# Designing a minibinder for a UpxY antiterminator

The target is a UpxY family transcription antiterminator from an unclassified Chitinophaga.

Target sequence: MSHVCQLEKKWFVLFTKPRYEKKIAQEISLMDYEHYLPLRTTLRKWSDRTKRIQEPLFPNYLFVKISMQEKYKVLSADGVVKFVSFAGRPVPISEMEIVKIKRIESADHDIAVERFSSIGEKVKVTEGIFAGLEGELIRAPQGSRLLIKLHMINYAISVEMHTSHVQKIV

Starting binder: EEEEEIYEEALEFAENMTAQLRFAAKELGLEISEEKFREEAIEDAREYFPGNEEAFEIFLELLEQ

The two are predicted to dock like this:
């Protein structure tokens, strides 16, 4: 086994207790580890005023870039339940998946976050801010929606999509 | 109200755990038996619901379906 492989930093997914995402992100930042918590700004009514609140875009999930030597230090943060893993083996996530999620986060108010259960026609986006991404197109009389599934965190996003801006893939 | 929240919490956890374990097994190239899946999910639930026996019991019932 190569020592370089065990020292290599890779992205992993953390599953957290509800509402601990920001606290954990802060703790991981204090450990000086790279992390990514996708956020959304929400306008909330508070008595007679509106307040801007940043909240996790995908509740219960956080991304960290670490080597396997740092696994247990991350697990020690209060509110971390586990890495997305099986048989004690965390699943690494590619940089491309992280870039994809960052593009989704930057779309701001153009997206809806859902738990996916829908099945649509597989397509690739050809125009717009999501060009190059793949998803499932759900056709409807008033307009089509693109569903982009994020399998590692059990969420999907949906966005209105003109059928002229996608092409079918098999 | 409190019972509804407890049930929803247990359901969300069960859905997350099922998706996570299937994703991880697939990405790691591992076959998953139903018994191994159940063992992992129960162990994770004990970490997630410490001191909330109602939520844990609901999770166990959902897992059996």
């Amino acid at each position: 086994m190569s020592h370089v492989c065990q020292l290599e930093k890779k992205w992993f997914v953390l599953f957290t207790k509800p509402r601990y995402e920001k606290k954990i992100a802060q703790e991981i930042s204090l450990m000086d580890y790279e992390h990514y918590l996708p956020l959304r700004t929400t306008l909330r009514k508070w008595s007679d005023r509106t307040k801007r609140i940043q909240e996790p875009l995908f509740p219960n999930y956080l991304f960290v870039k670490i080597s396997m030597q740092e696994k247990y230090k991350v697990l020690s943060a209060d509110g971390v339940v586990k890495f997305v893993s099986f048989a004690g083996r965390p699943v690494p996530i590619s940089e491309m998946e992280i870039v994809k999620i960052k593009r989704i986060e930057s779309a701001d108010h153009d997206i809806a976050v859902e738990r996916f259960s829908s099945i649509g026609e597989k397509v690739k986006v050809t125009e717009g801010i999501f060009a190059g991404l793949e998803g499932e197109l759900i056709r409807a009389p008033q307009g089509s929606r693109l569903l982009i599934k994020l399998h590692m965190i059990n969420y999907a996003i949906s966005v209105e999509m003109h059928t002229s801006h996608v092409q079918k893939i098999v | 109200e409190e019972e509804e929240e407890i049930y929803e919490e247990a359901l969300e956890f069960a859905e997350n755990m099922t998706a996570q374990l299937r994703f991880a097994a697939k990405e790691l190239g591992l076959e998953i038996s139903e018994e191994k899946f159940r063992e992992e999910a129960i162990e994770d639930a004990r970490e997630y619901f410490p001191g909330n026996e109602e939520a844990f019991e609901i999770f166990l019932e959902l897992l059996e379906q």

All structures and binding outcomes here are computed predictions rather than laboratory measurements.

## Candidate 1

Four binder changes come together: alanine 19 to valine, phenylalanine 23 to tyrosine, glutamate 27 to phenylalanine and glutamate 47 to lysine. In the first helix, Ala19 touches target Asn154, Phe23 lies against Val84, Val91, Ile93, His151 and Met152, and Glu27 meets Val91. In the second, Glu47 grazes target Lys17.

Predicted binding is improved, and this candidate becomes the incumbent, the design to beat. Val19 adds target Ile153, Phe27 adds Pro92, Lys47 rests on Val81, and Tyr23 keeps only His151 and Met152. Binder Glu15 also gains a salt bridge to target Arg115. Better coverage of nonpolar surface may help, but this comparison cannot credit any single change.

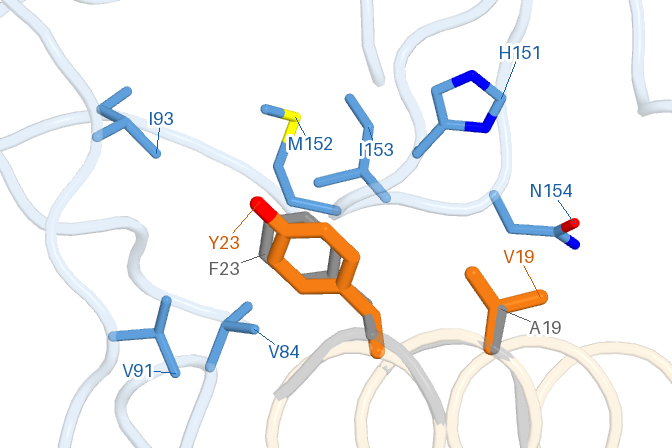
Phenylalanine 23 to tyrosine and alanine 19 to valine near target Val91, His151, Met152, Ile153 and Asn154, with old side chains gray, new ones orange and target residues blue. In every panel, a dashed line is a polar contact in that particular model; some don't hold up in repeat predictions, and the text doesn't count them.

## Candidate 2

Binder glutamine 20 changes to arginine. The glutamine lies against target Phe15, Tyr61 and Val84 and hydrogen-bonds to Tyr61.

Predicted binding is greatly reduced, and no reliable complex emerges. A longer, charged side chain probably fits poorly among these largely nonpolar neighbors.

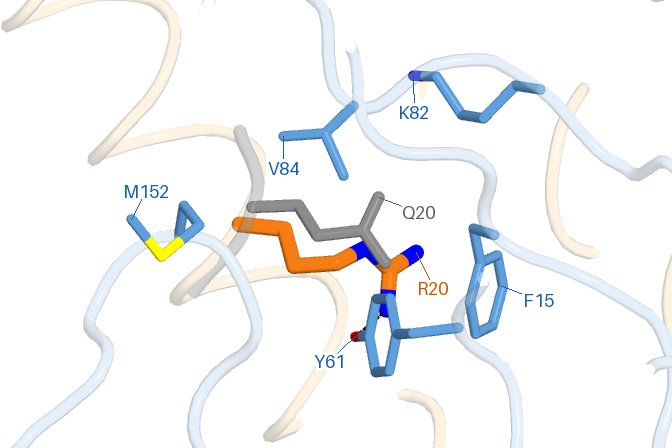
Glutamine 20 to arginine beside target Phe15, Tyr61 and Val84.

## Candidate 3

Near the end of the first helix, binder leucine 28 changes to glutamine. The leucine contacts target Arg89 and Val91.

The result is a steep reduction in predicted binding, with the binder's placement uncertain. A flexible amide may give up leucine's packing without securing anything in return.

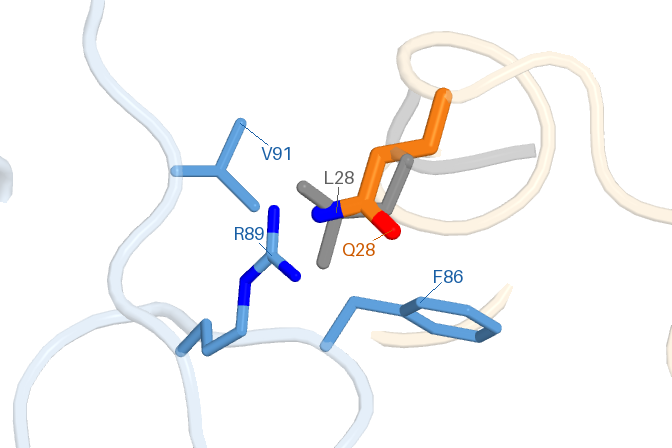
Leucine 28 to glutamine near target Arg89 and Val91.

## Candidate 4

The binder changes are glutamate 15 to arginine, asparagine 16 to threonine, glutamine 20 to asparagine and glutamate 40 to aspartate. Glu15 pairs with target Arg115, while Asn16 and Gln20 both touch Phe15 and hydrogen-bond to Tyr61. Glu40 rests on target Phe86 and bonds to the Ala87 backbone.

Predicted binding is sharply reduced, leaving no dependable model of the complex. Charge repulsion at target Arg115 or hydrogen bonds falling out of reach could each be responsible.

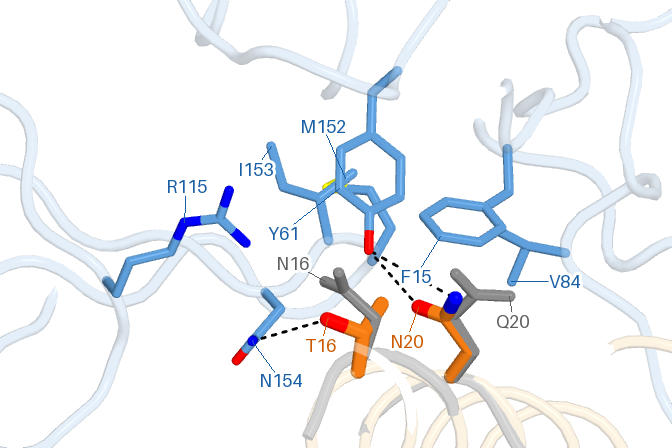
Glutamine 20 to asparagine and asparagine 16 to threonine near target Phe15, Tyr61 and Val84.

## Candidate 5

In the second helix, binder glutamate 40 changes to asparagine, replacing the side chain that spans target Phe86 and the Ala87 backbone.

Predicted binding is much reduced, and the docking is uncertain. Asparagine, like the aspartate in candidate 4, is one carbon shorter than glutamate and may not reach the backbone.

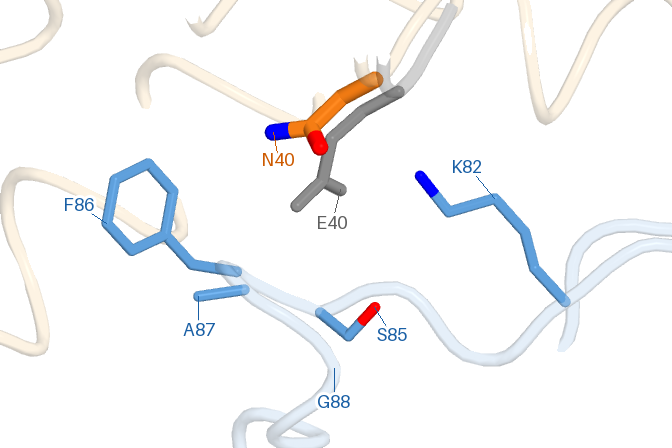
Glutamate 40 to asparagine beside target Phe86 and Ala87.

## Candidate 6

Binder alanine 24 changes to threonine. Its methyl group sits against target Ser85 and Phe86.

This greatly reduces predicted binding and yields no convincing arrangement. The helix probably approaches too closely here to admit a branched side chain.

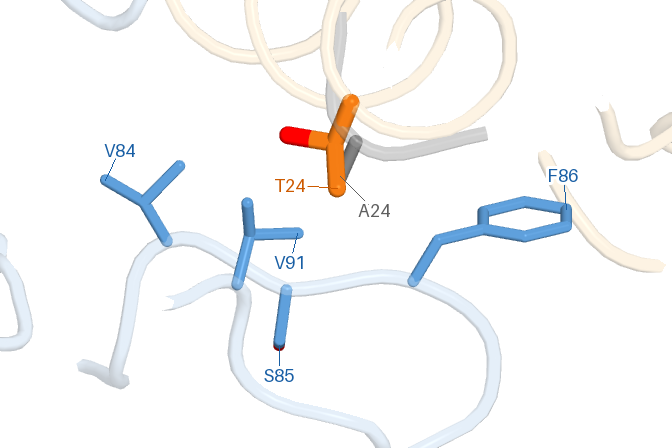
Alanine 24 to threonine, laid onto the earlier design's pose, beside target Ser85 and Phe86.

## Candidate 7

Binder valine 19, which touches target Ile153 and Asn154, changes back to alanine.

Predicted binding is reduced. Ala19 reaches only Asn154, and the salt bridge from binder Glu15 to target Arg115 disappears. This isolates one change from candidate 1: valine contributes, probably by reaching the nonpolar Ile153.

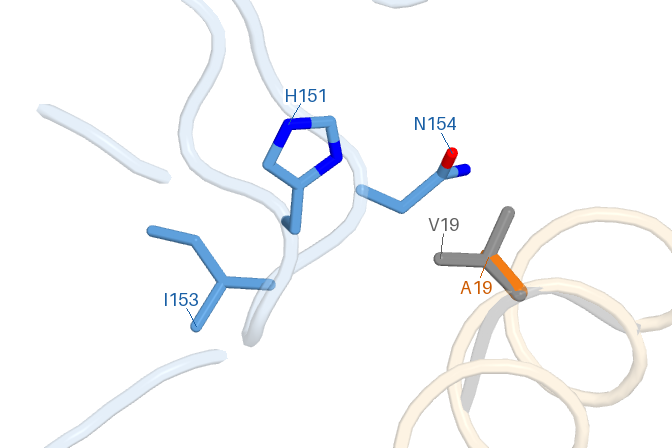
Valine 19 to alanine near target Ile153 and Asn154.

## Candidate 8

Binder phenylalanine 27 changes to leucine. The ring covers target Val91 and Pro92.

Predicted binding is heavily reduced, with no trustworthy placement. Leucine is also hydrophobic, so the ring's size or flat shape seems to matter.

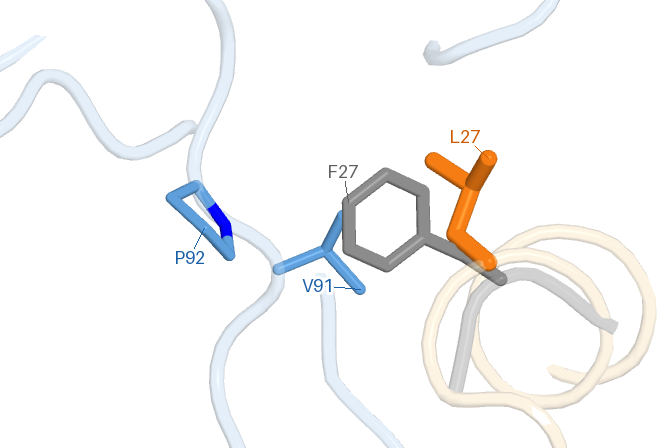
Phenylalanine 27 to leucine beside target Val91 and Pro92.

## Candidate 9

Binder leucine 28, lying against target Arg89 and Val91, changes to histidine.

Predicted binding is improved, making this the incumbent. His28 keeps contact with target Arg89 and hydrogen-bonds to it, with bonds reaching the backbone of both Arg89 and Pro90. Binder Tyr23 now touches target Val91. Since glutamine fared poorly here, polarity alone is unlikely to be the reason. Histidine's rigid ring may preserve packing while aiming its nitrogens at the loop.

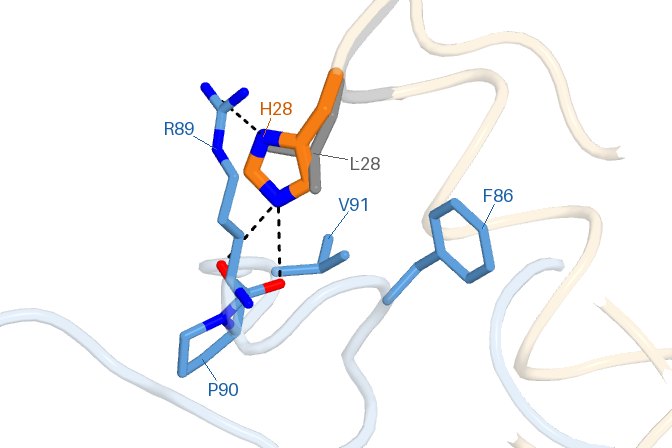
Leucine 28 to histidine near target Arg89, Pro90 and Val91.

## Candidate 10

In the second helix, binder lysine 36 changes to tyrosine. The lysine leans on target Phe86.

A large reduction in predicted binding follows. Yet Tyr36 touches target Phe86 and Ala87 and hydrogen-bonds to the Ala87 backbone. These contacts do not explain the loss, a reminder that more contacts need not mean a better design.

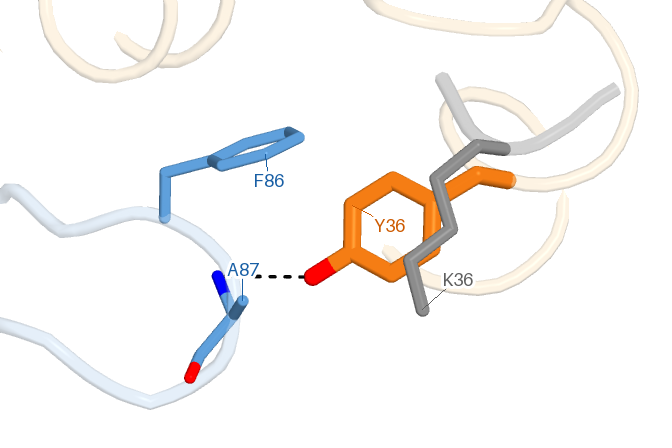
Lysine 36 to tyrosine beside target Phe86 and Ala87.

## Candidate 11

The binder changes are phenylalanine 13 to methionine, glutamine 20 to leucine, alanine 24 to leucine and aspartate 44 to tyrosine. Phe13 and Gln20 touch target Phe15, with Gln20 also meeting Val84 and bonding to Tyr61. Ala24 faces target Ser85 and Phe86, and Asp44 forms a salt bridge with Lys82.

Predicted binding is severely reduced, and the complex cannot be modelled with confidence. Crowding at position 24 would agree with candidate 6, and Leu20 cannot make glutamine's hydrogen bond, but the effects are not separable.

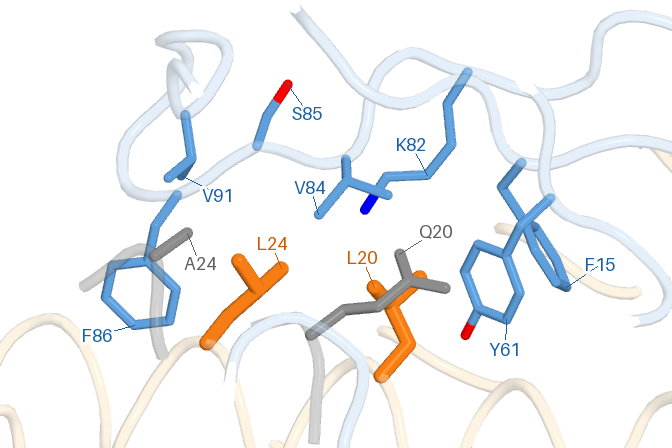
Glutamine 20 to leucine and alanine 24 to leucine near target Phe15, Tyr61, Ser85 and Phe86.

## Candidate 12

Binder glutamate 12, in the first helix against target Arg115, changes to threonine.

Predicted binding is strongly reduced, and no clear binding mode remains. A long, acidic side chain probably complements the arginine better than a short, neutral one, and threonine is also less favorable in a helix.

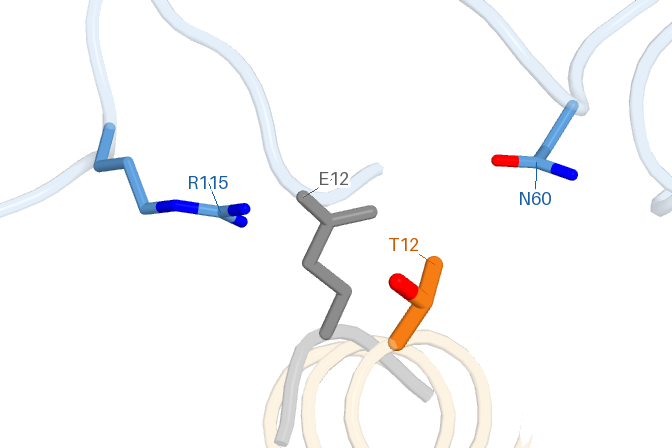
Glutamate 12 to threonine near target Asn60 and Arg115.

## Candidate 13

The binder changes are asparagine 16 to aspartate, phenylalanine 27 to glutamate, histidine 28 to asparagine and isoleucine 32 to leucine. Asn16 meets target Phe15 and Tyr61, Phe27 covers Val91 and Pro92, and His28 bonds to Arg89 and Pro90. Ile32, in the binder's connecting loop, touches target Phe86.

Together they greatly reduce predicted binding. Asp16 keeps the bond to target Tyr61 and gains a salt bridge to Arg115, while Leu32 still meets Phe86. However, Glu27 loses target Pro92, and Asn28 only brushes Phe86 and Val91. Losing both rings plausibly outweighs the new charge pair.

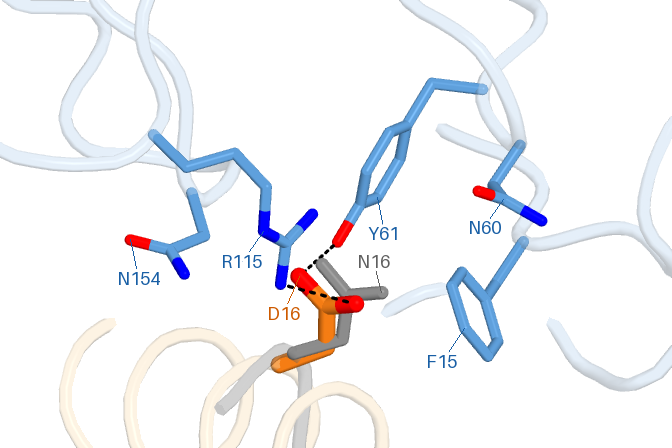
Asparagine 16 to aspartate near target Phe15, Tyr61 and Arg115.

## Candidate 14

Binder phenylalanine 13, which rests on target Phe15, changes to leucine.

Predicted binding is reduced, although Leu13 keeps the same partner. Contact between two aromatic rings may be more favorable, but the contacts alone do not settle this.

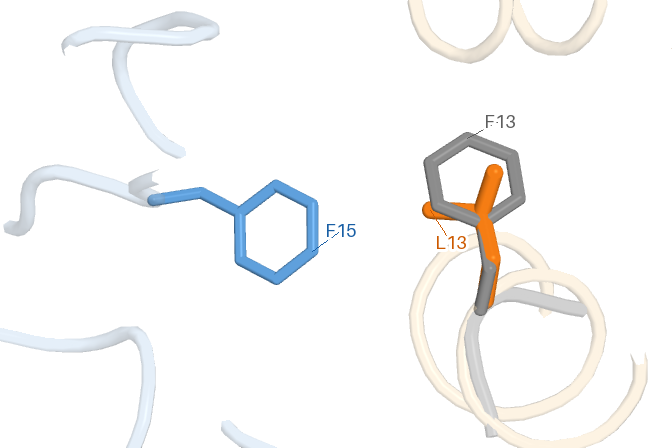
Phenylalanine 13 to leucine beside target Phe15.

## Candidate 15

Binder phenylalanine 27, over target Val91 and Pro92, changes to threonine.

Predicted binding is far below the incumbent's, a large reduction. Thr27 reaches only Val91. Binder His28 picks up Val91 too, but Lys47 loses target Val81 and Tyr48 loses its hydrogen bond to target Asn60. Taken with the leucine and glutamate variants, this suggests that the site needs a broad ring.

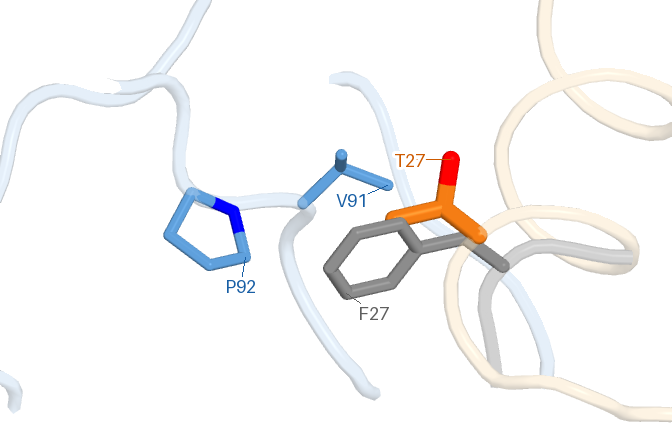
Phenylalanine 27 to threonine beside target Val91 and Pro92.

## Candidate 16

In the second helix, binder aspartate 44 changes to alanine. The aspartate lies against target Lys82 and forms a salt bridge with it.

Predicted binding is improved, and this candidate becomes the incumbent. Ala44 scarcely reaches target Val81 and Lys82, but binder Met17 now contacts Lys82 and Gln20 hydrogen-bonds to it. The small side chain may free the lysine to meet these partners, and alanine also favors a helix.

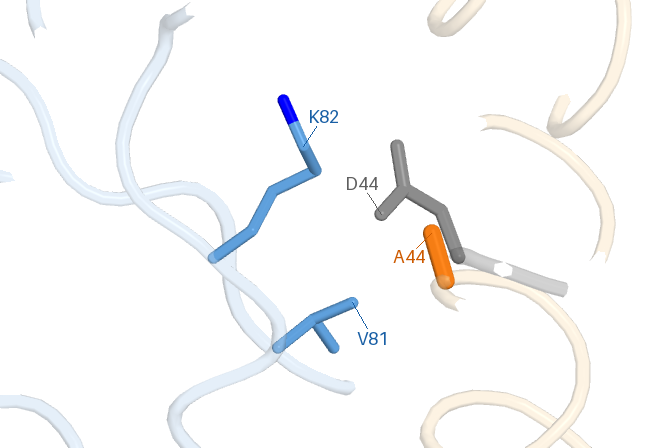
Aspartate 44 to alanine near target Val81 and Lys82.

## The final design

Candidate 16 is the best overall, with greatly improved predicted binding over the start and a confidently modelled interface. It carries Val19, Tyr23, Phe27 and Lys47 from candidate 1, together with His28 and Ala44.

Final binder: EEEEEIYEEALEFAENMTVQLRYAAKFHGLEISEEKFREEAIEAARKYFPGNEEAFEIFLELLEQ

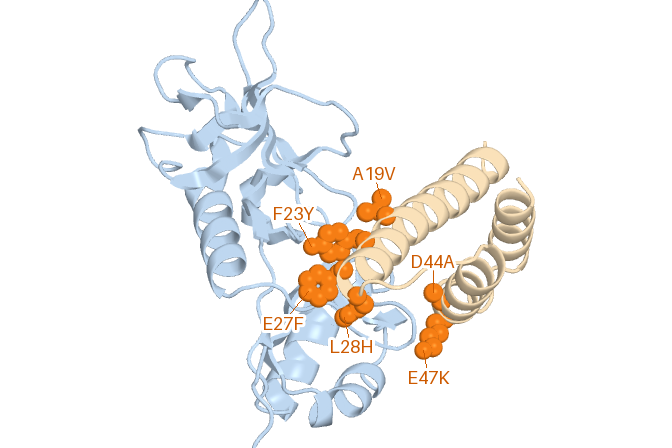
The final complex, with the target pale blue, the binder pale orange and side chains that differ from the start as orange spheres.

## What this target wants

Along the binder's first helix, the predictions favor glutamate at 12 for target Arg115, phenylalanine at 13 for Phe15, valine at 19 for Ile153, and glutamine at 20 for Tyr61 and Lys82. They also favor tiny alanine at 24 against target Ser85 and Phe86, phenylalanine at 27 over Val91 and Pro92, and histidine at 28 for the Arg89 and Pro90 backbone.

In the second helix, they favor lysine over tyrosine at 36, glutamate at 40 to reach the target's Ala87 backbone, and alanine over aspartate at 44. Binder Asn16, Tyr23, Lys47 and Tyr48 also line the modelled interface, but none is tested alone.

The predictions argue against adding bulk at 24, placing arginine at 20, shortening the acids at 12 and 40, or removing the rings at 13, 27 and 28. An individual salt bridge or hydrogen bond appears to matter less than how well a side chain fits its surroundings.